Student: The target is a RelE/ParE family toxin from a type II toxin-antitoxin system of Cytophagales, possibly one domain of it: MTDIYFSQEAEQQLEEIVNYLSENWSEQVKINFLALLADKLQLIVQMPEMYRRSEKREGLRECVLNRQTVLYYKTTPDSIEVVALLSARRGPDE

The starting binder is a nanobody: QVQLVESGGGLVQAGGSLRLSCAASGRTFSIYEMGWFRQAPGKEREFVAAISIRVGLTYYADSVKGRFTISRDNAKNTVYLQMNSLKPEDTAVYYCAAATRMLYRTSPSAYDYWGQGTQVTVSS

This is the structural model for those sequences.
Amino acid sequence: MTDIYFSQEAEQQLEEIVNYLSENWSEQVKINFLALLADKLQLIVQMPEMYRRSEKREGLRECVLNRQTVLYYKTTPDSIEVVALLSARRGPDE
Amino acid sequence: QVQLVESGGGLVQAGGSLRLSCAASGRTFSIYEMGWFRQAPGKEREFVAAISIRVGLTYYADSVKGRFTISRDNAKNTVYLQMNSLKPEDTAVYYCAAATRMLYRTSPSAYDYWGQGTQVTVSS
Repeated sequence: MTDIYFSQEAEQQLEEIVNYLSENWSEQVKINFLALLADKLQLIVQMPEMYRRSEKREGLRECVLNRQTVLYYKTTPDSIEVVALLSARRGPDE
Repeated sequence: QVQLVESGGGLVQAGGSLRLSCAASGRTFSIYEMGWFRQAPGKEREFVAAISIRVGLTYYADSVKGRFTISRDNAKNTVYLQMNSLKPEDTAVYYCAAATRMLYRTSPSAYDYWGQGTQVTVSS
């Protein structure tokens, strides 16, 4: 059994991303992004430790969704928590 | 503080279609996830489909993928389950459920609110 939960931060960040995509690009671009996210979440469920540990965010693993967005998550024996979805250009100092 | 009311169930022949609705009322601003589960006599309640209300991320049980479509109308605080190509194996009581956190998976224990259910019967 593996459930995925989103932190409040990740929920808000994801909402911001999808609103940006639909407002500035199109509904189809939003749909494509959500399909990509779903594909990555299914992989994480199947192999929770397949993605590398984050050097920047101790205790988290990072999954690159695309050139713009990195998904950060952590695992427990019973669940997976998506902790954040952040810009790929976001550095440690910015 | 949240009430969920299902509708749209009934009797249909195999190969037919039904559309279920689930209207939420009360403190609906706290709802992030809504979904459908079903329970046949003598079986455990099983996941069918879910949607994140604010984002639109959907996912489905393998047994219904390609046949069922979940959708939302946030203005009405309502989610729908369009069920096509129905099979006798789909016969069950269908329950609407809601959670105060965004989810991506199938555990009923993650859902905070439940409707009373609507019967779907698919005859051969």

Where do they meet?

Tutor: Numbering each chain sequentially, the nanobody's CDR3 runs along the target's strand from Asp3 to Phe6 and reaches helical residues including Glu11, Leu14, Leu41 and Val45. CDR1 touches the target's Glu11, while CDR2 covers Leu14, Glu15, Leu34, Leu37 and Ala38. All structures and outcomes here are computed predictions, with nothing measured in an assay.

Student: Trial 1 is Thr106Gly in the binder's CDR3. The threonine only grazes the target's Asp3. What happens?

Tutor: The modelled interaction gets stronger, and this becomes the running best. Gly106 also just brushes Asp3. The binder's Arg105 gains contact with the target's Met1, while its Met102 loses a backbone hydrogen bond to Glu11. Glycine may let the loop settle more comfortably along the strand.

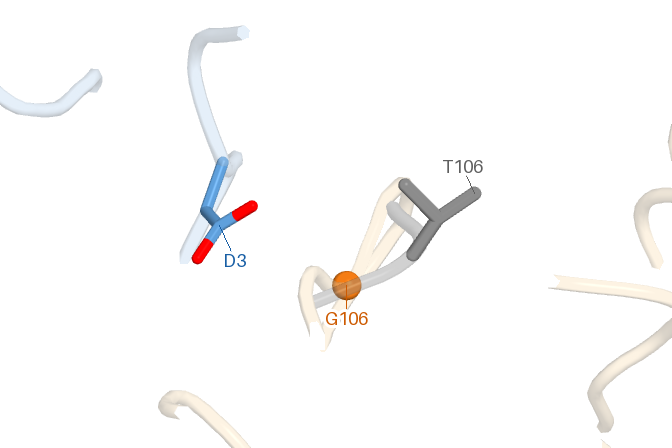
Thr106Gly beside the target's Asp3, with the old side chain gray, the new one orange and target residues blue. Here and below, any dashes link polar atoms that lie close in one sampled model; the text goes by what most predictions agree on, which may be fewer bonds.

Student: Trial 2 is Ala110Gly, also in CDR3. The alanine rests against the target's Tyr5.

Tutor: This weakens the modelled interaction. Gly110 has no lasting target contact, and the binder's Arg101 loses a salt bridge to the target's Glu81, although hydrogen bonds appear elsewhere. The methyl group probably offers useful packing against the ring.

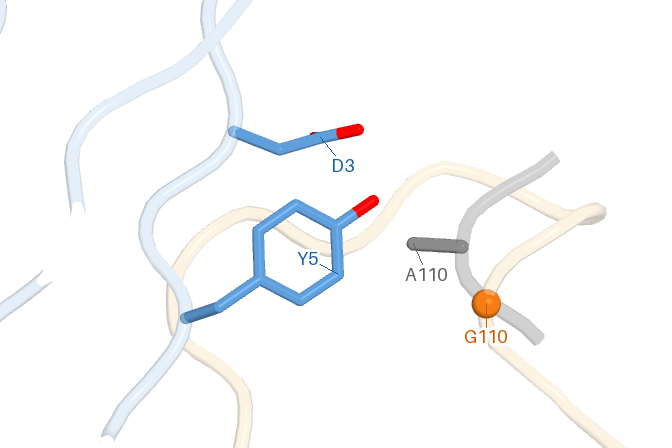
Ala110Gly with the target's Asp3 and Tyr5.

Student: Trial 3 is Ser109Gly, at a CDR3 serine that scarcely reaches the target's Asp3.

Tutor: The modelled interaction is essentially unchanged, so the running best keeps serine. Glycine loses that faint contact, which apparently contributes little.

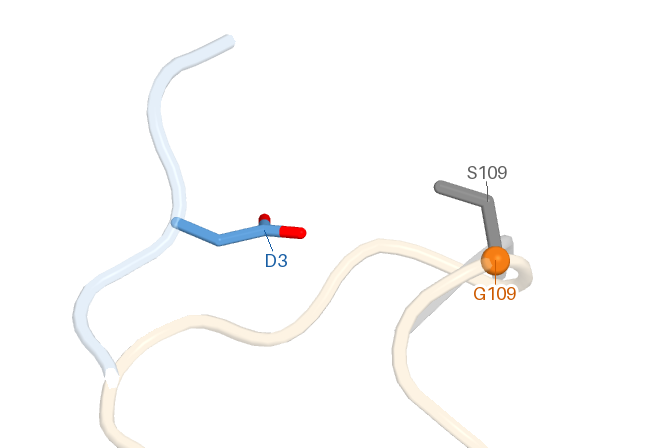
Ser109Gly near the target's Asp3.

Student: Trial 4 is Arg105His. This CDR3 arginine lies against the target's Met1 and Val45, and its backbone hydrogen-bonds to that of Ile4.

Tutor: The modelled interaction becomes much weaker. The binder shifts position, and His105 holds no steady contact. Histidine is shorter and usually uncharged, so it may be unable to stand in for arginine's long, flexible chain.

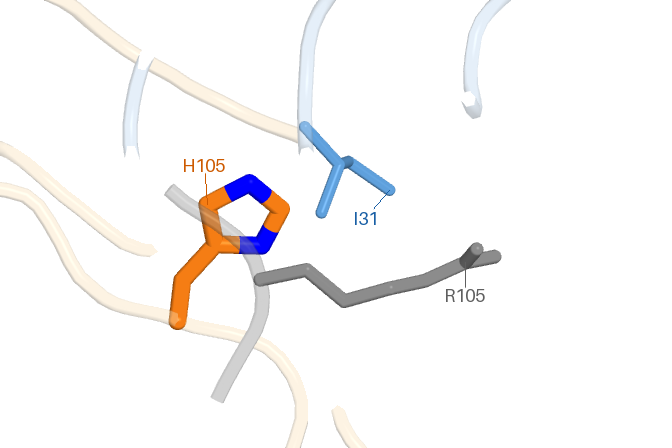
Arg105His with the target's Ile31, the old binder overlaid on the new pose.

Student: Trial 5 is Arg101Leu in CDR3. Arginine packs against the target's Tyr5 and pairs with Glu81.

Tutor: Here the modelled interaction is far weaker. No reliable pose emerges, so there are no new contacts to interpret. A short, branched side chain may suit the surface beside Tyr5 poorly.

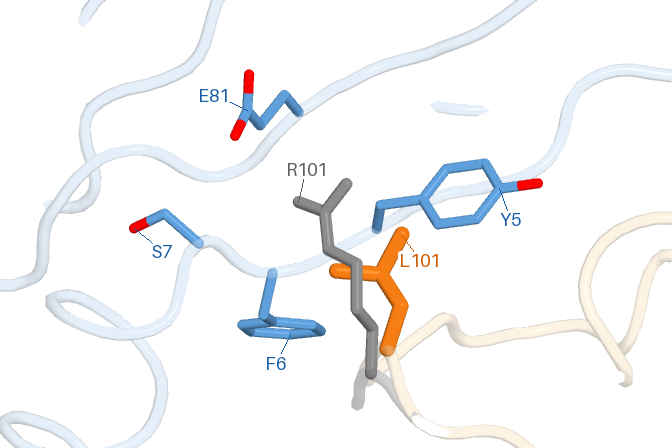
Arg101Leu overlaid on the earlier pose, with the target's Tyr5, Phe6, Ser7 and Glu81.

Student: Trial 6 combines Phe29Ser and Tyr104Val. Phe29, in CDR1, has no stable target contact. Tyr104, in CDR3, packs against the target's Ile4, Ala38 and Leu41, pairs backbones with Ile4, and hydrogen-bonds to the backbone of Ala38.

Tutor: Together they make the modelled interaction weaker. Ser29 stays out of contact. Val104 keeps the backbone pairing and touches Ile4, Phe6 and Leu41, but misses Ala38. The binder's Leu103 and Ala110 also lose Tyr5. Valine may underfill the space between strand and helix, though Phe29Ser could contribute.

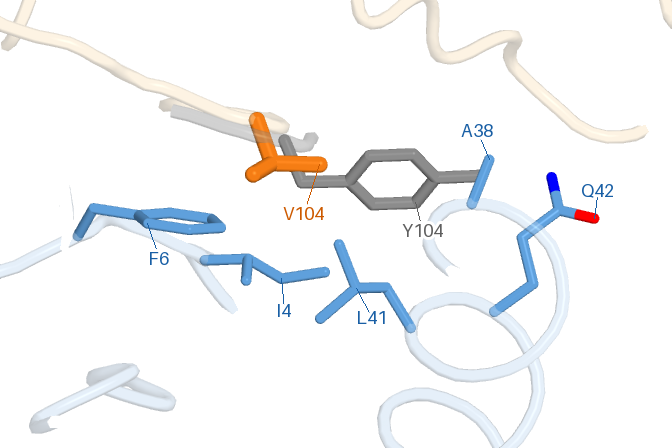
Tyr104Val among the target's Ile4, Phe6, Ala38, Leu41 and Gln42.

Student: Trial 7 pairs Tyr104Val with Ala110Ser. The tyrosine again starts against the target's Ile4, Ala38 and Leu41, and the alanine against Tyr5.

Tutor: The modelled interaction gets much weaker. Val104 makes the same contacts as in trial 6, and Ser110 hydrogen-bonds to Asp3 and Tyr5. Such bonds must compete with water, so they may not repay lost packing. The two substitutions' shares cannot be separated.

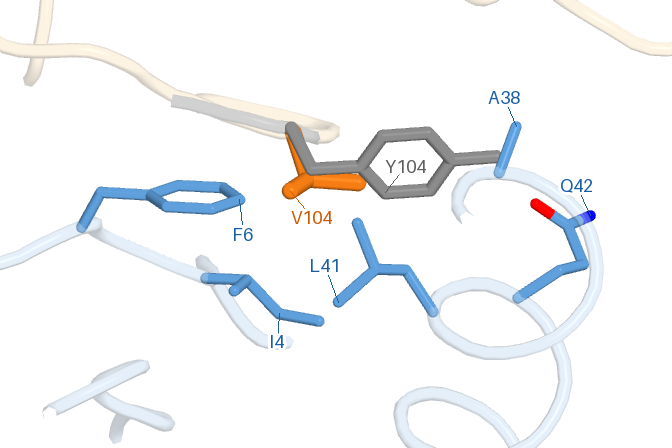
Tyr104Val with the target's Ile4, Phe6, Ala38, Leu41 and Gln42.

Student: Trial 8 is Arg54Ile with Tyr104Leu. Arg54, in CDR2, leans on the target's Glu15, and Tyr104 spans Ile4, Ala38 and Leu41.

Tutor: A large weakening of the modelled interaction follows, with no trustworthy pose. Losing a positive charge beside a glutamate could matter, as could losing the ring.

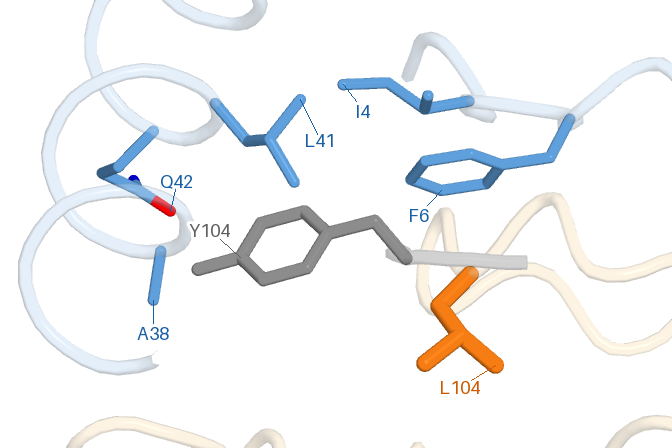
Tyr104Leu overlaid on the earlier pose, with the target's Ile4, Phe6, Ala38, Leu41 and Gln42.

Student: Trial 9 is Tyr32Arg with Tyr104Phe. Tyr32, in CDR1, packs against the target's Glu11. Tyr104 has its usual contacts, including the hydrogen bond to Ala38.

Tutor: The modelled interaction strengthens, and both substitutions join Gly106 in the running best. Arg32 keeps the packing and adds a salt bridge to Glu11. Phe104 gives up the bond to Ala38 but keeps its other contacts and adds Gln42 and Val45. The binder's Arg101 loses its bridge to Glu81. Charge pairing and a nonpolar ring in a mostly greasy pocket could both help; neither is isolated.

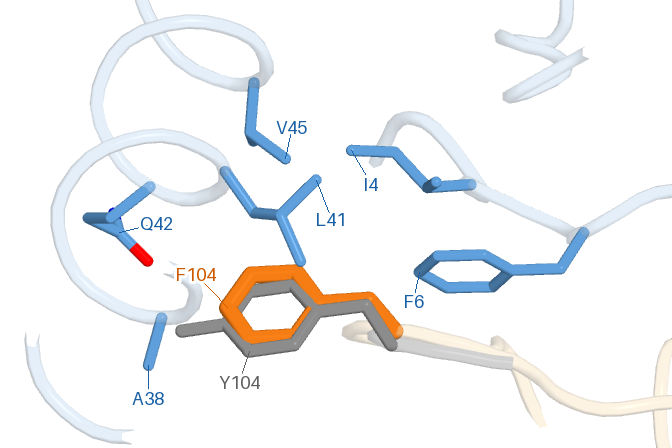
Tyr104Phe among the target's Ile4, Phe6, Ala38, Leu41, Gln42 and Val45.

Student: Trial 10 is Leu57Glu with Leu103Asp. Leu57, in CDR2, covers the target's Leu34, Leu37 and Ala38, and Leu103, in CDR3, lies on Tyr5.

Tutor: The modelled interaction is far weaker, and the binder finds no dependable placement. Both substitutions put a negative charge against largely nonpolar surface, where shedding water is probably costly. Either could be responsible.

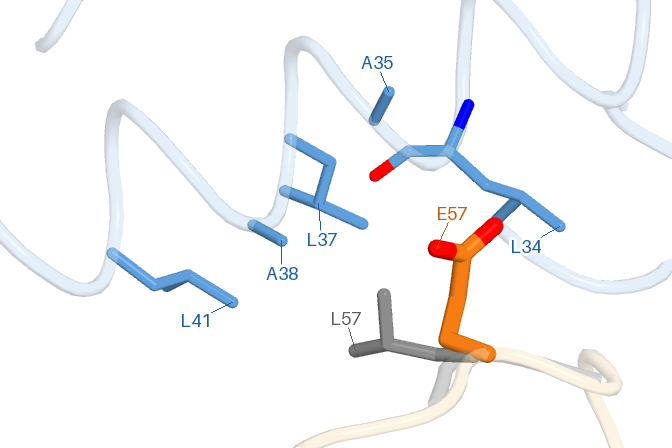
Leu57Glu overlaid on the earlier pose, with the target's Leu34, Ala35, Leu37, Ala38 and Leu41.

Student: Trial 11 is Arg32Tyr with Gly106Asn. The arginine forms its salt bridge with the target's Glu11, and the glycine skims Asp3.

Tutor: These weaken the modelled interaction greatly. The pose moves, leaving Tyr32 faintly touching Asp3 and Ile4, and Asn106 without steady contact. Packing on the target's Glu15, Tyr5 and Val45 also suffers. Since earlier designs accommodate Tyr32, asparagine may be disturbing the loop, with the lost salt bridge adding to the cost.

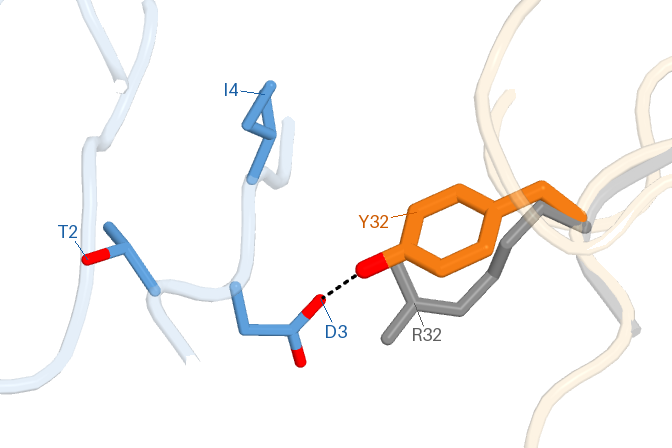
Arg32Tyr with the target's Thr2, Asp3 and Ile4, the old binder overlaid on the new pose.

Student: Trial 12 is Phe104Leu alone. The ring contacts the target's Ile4, Ala38, Leu41, Gln42 and Val45.

Tutor: The modelled interaction gets weaker. Leu104 retains the backbone pairing but packs only against Ile4 and Leu41, and the binder's Arg105 gains contacts with Thr2 and Ile4. Being hydrophobic seems insufficient here; the pocket apparently prefers a broad ring.

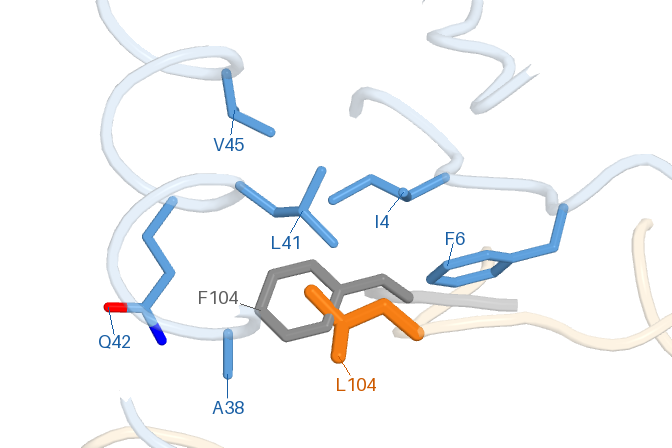
Phe104Leu among the target's Ile4, Phe6, Ala38, Leu41, Gln42 and Val45.

Student: Trial 13 is Arg101Tyr with Ser107Ala, both in CDR3. Arg101 rests on the target's Tyr5. Ser107 hydrogen-bonds to Asp3 through both backbone and side chain.

Tutor: The modelled interaction holds about level, and neither is carried forward. Tyr101 only brushes Phe6, while Ala107 keeps the backbone bond. Unless their effects cancel, neither the charge nor the hydroxyl is essential. The contacts don't explain why position 101 tolerates tyrosine here but not leucine in the earlier design.

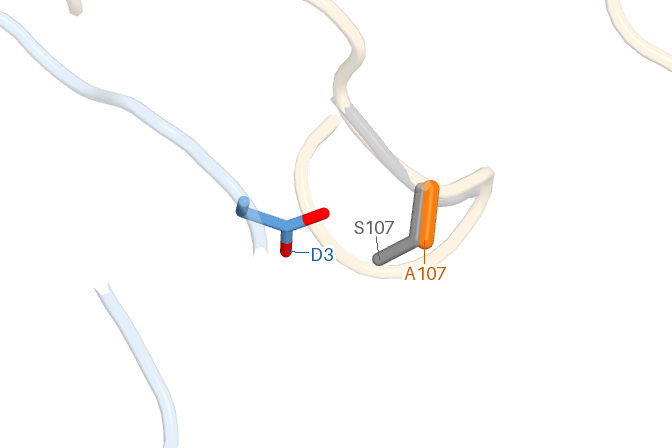
Ser107Ala beside the target's Asp3.

Student: Trial 14 is Val55Tyr with Gly106Asn. Val55, in CDR2, sits on the target's Leu14, Glu15 and Val18, and Gly106 is just within reach of Asp3.

Tutor: The modelled interaction comes out much weaker. Yet Tyr55 adds Leu34, and Asn106 packs against Asp3 and hydrogen-bonds to the backbone of Ile4. Meanwhile the binder's Arg32 loses its packing on Glu11, and Leu57 loses Leu37. The larger side chains may displace their neighbours. Both trials with Asn106 fare poorly, but each includes another substitution.

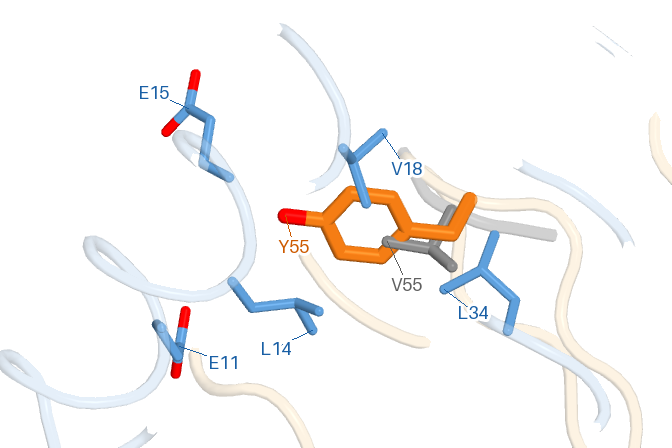
Val55Tyr with the target's Glu11, Leu14, Glu15, Val18 and Leu34, the old binder overlaid on the new pose.

Student: Trial 15 is Leu57Met with Met102Arg. Leu57 covers the target's Leu34, Leu37 and Ala38. Met102, in CDR3, pairs backbones with Phe6 and packs against Phe6, Glu11 and Leu14.

Tutor: The pair leaves the modelled interaction far weaker. Met57 trades Ala38 for Phe6. Arg102 keeps the backbone pairing but leaves Leu14 for Ser7 and Gln8, and the binder's Arg32 and Phe104 lose packing. Uncovering Leu14 is a plausible cause, though Leu57Met may share responsibility.

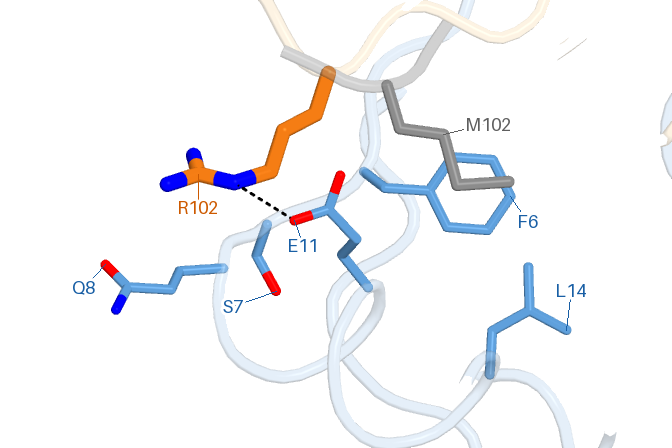
Met102Arg with the target's Phe6, Ser7, Gln8, Glu11 and Leu14.

Student: Trial 16 is Phe104Trp, replacing the ring that spans the target's Ile4, Ala38, Leu41, Gln42 and Val45.

Tutor: There is little change in the modelled interaction, so phenylalanine stays. Trp104 keeps the backbone pairing and packs against Ile4, Ala38 and Leu41. Contact with Gln42 and Val45 thus looks dispensable when a large ring fills the core.

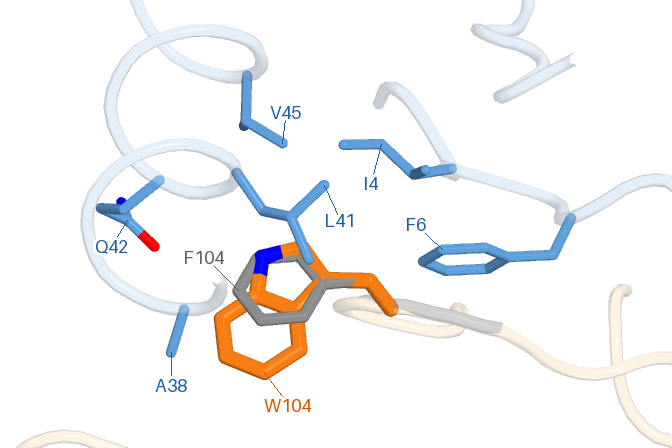
Phe104Trp among the target's Ile4, Phe6, Ala38, Leu41, Gln42 and Val45.

Student: Trial 17 is Glu33Asp with Phe104Tyr. Glu33, in CDR1, has no persistent target contact, and Phe104 fills that same pocket.

Tutor: The modelled interaction stays about the same, as does the running best. Asp33 remains out of contact, and Tyr104 regains the hydrogen bond to Ala38 while losing Gln42 and Val45. This hints that Arg32 supplies much of trial 9's gain, although Glu33Asp clouds the comparison.

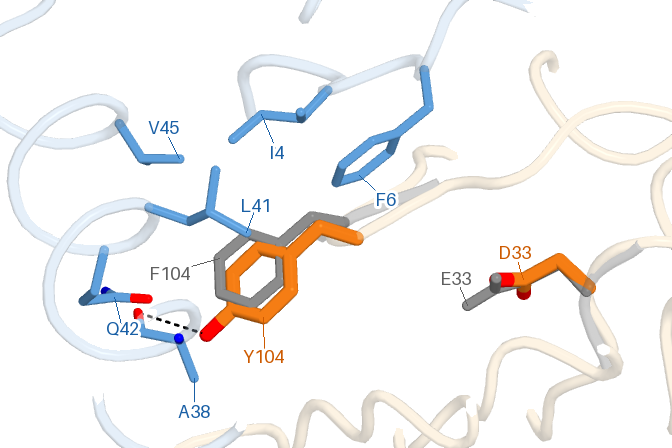
Phe104Tyr, made alongside Glu33Asp, with the target's Ile4, Phe6, Ala38, Leu41, Gln42 and Val45.

Student: Trial 18 is Met102Ser. The methionine lies across the target's Phe6, Glu11 and Leu14.

Tutor: The result is a weaker modelled interaction. Ser102 keeps the backbone pairing and touches Phe6 and Glu11, but cannot reach Leu14, and the binder's Phe104 loses Val45. As with arginine, the missing Leu14 contact suggests that this position needs a long nonpolar side chain.

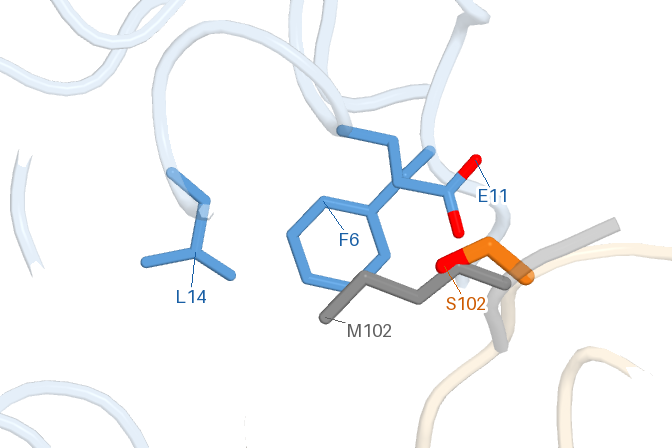
Met102Ser with the target's Phe6, Glu11 and Leu14.

Student: Which design is best overall?

Tutor: The one from trial 9, carrying Tyr32Arg, Tyr104Phe and Thr106Gly. Its modelled interaction is far stronger than the starting design's, and its interface is confidently predicted. Its sequence is: QVQLVESGGGLVQAGGSLRLSCAASGRTFSIREMGWFRQAPGKEREFVAAISIRVGLTYYADSVKGRFTISRDNAKNTVYLQMNSLKPEDTAVYYCAAATRMLFRGSPSAYDYWGQGTQVTVSS

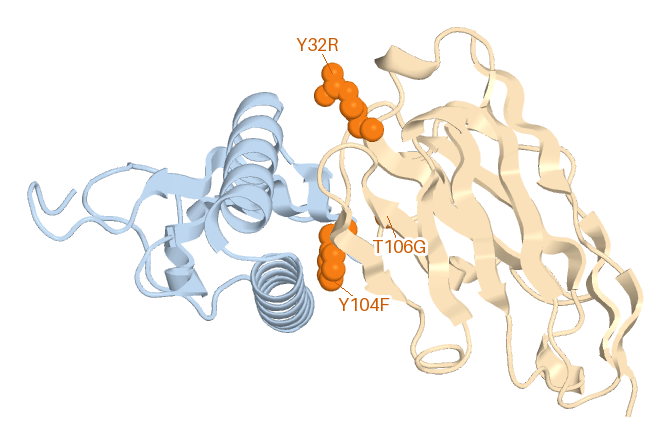
The final complex, with the target pale blue, the binder pale orange and the side chains that differ from the start as orange spheres.

Student: What does this target want from a binder?

Tutor: The predictions favor a CDR3 whose backbone pairs with the target's Ile4 and Phe6, supported by side chains that cover the neighbouring hydrophobic surface. Binder position 104 wants an aromatic ring against Ile4, Ala38 and Leu41, and position 102 a long nonpolar chain reaching Leu14. Arginine is favored over histidine at 105, glycine over threonine at 106, and alanine over glycine at 110, beside Tyr5. With less certainty, because the evidence comes from paired substitutions, they favor arginine at 32 facing Glu11, and keeping Arg54, Val55, Leu57 and Leu103.

They disfavor smaller side chains at 102 and 104, leucine at 101, and probably asparagine at 106 and charges on the nonpolar patches. Extra hydrogen bonds do not appear to make up for lost packing.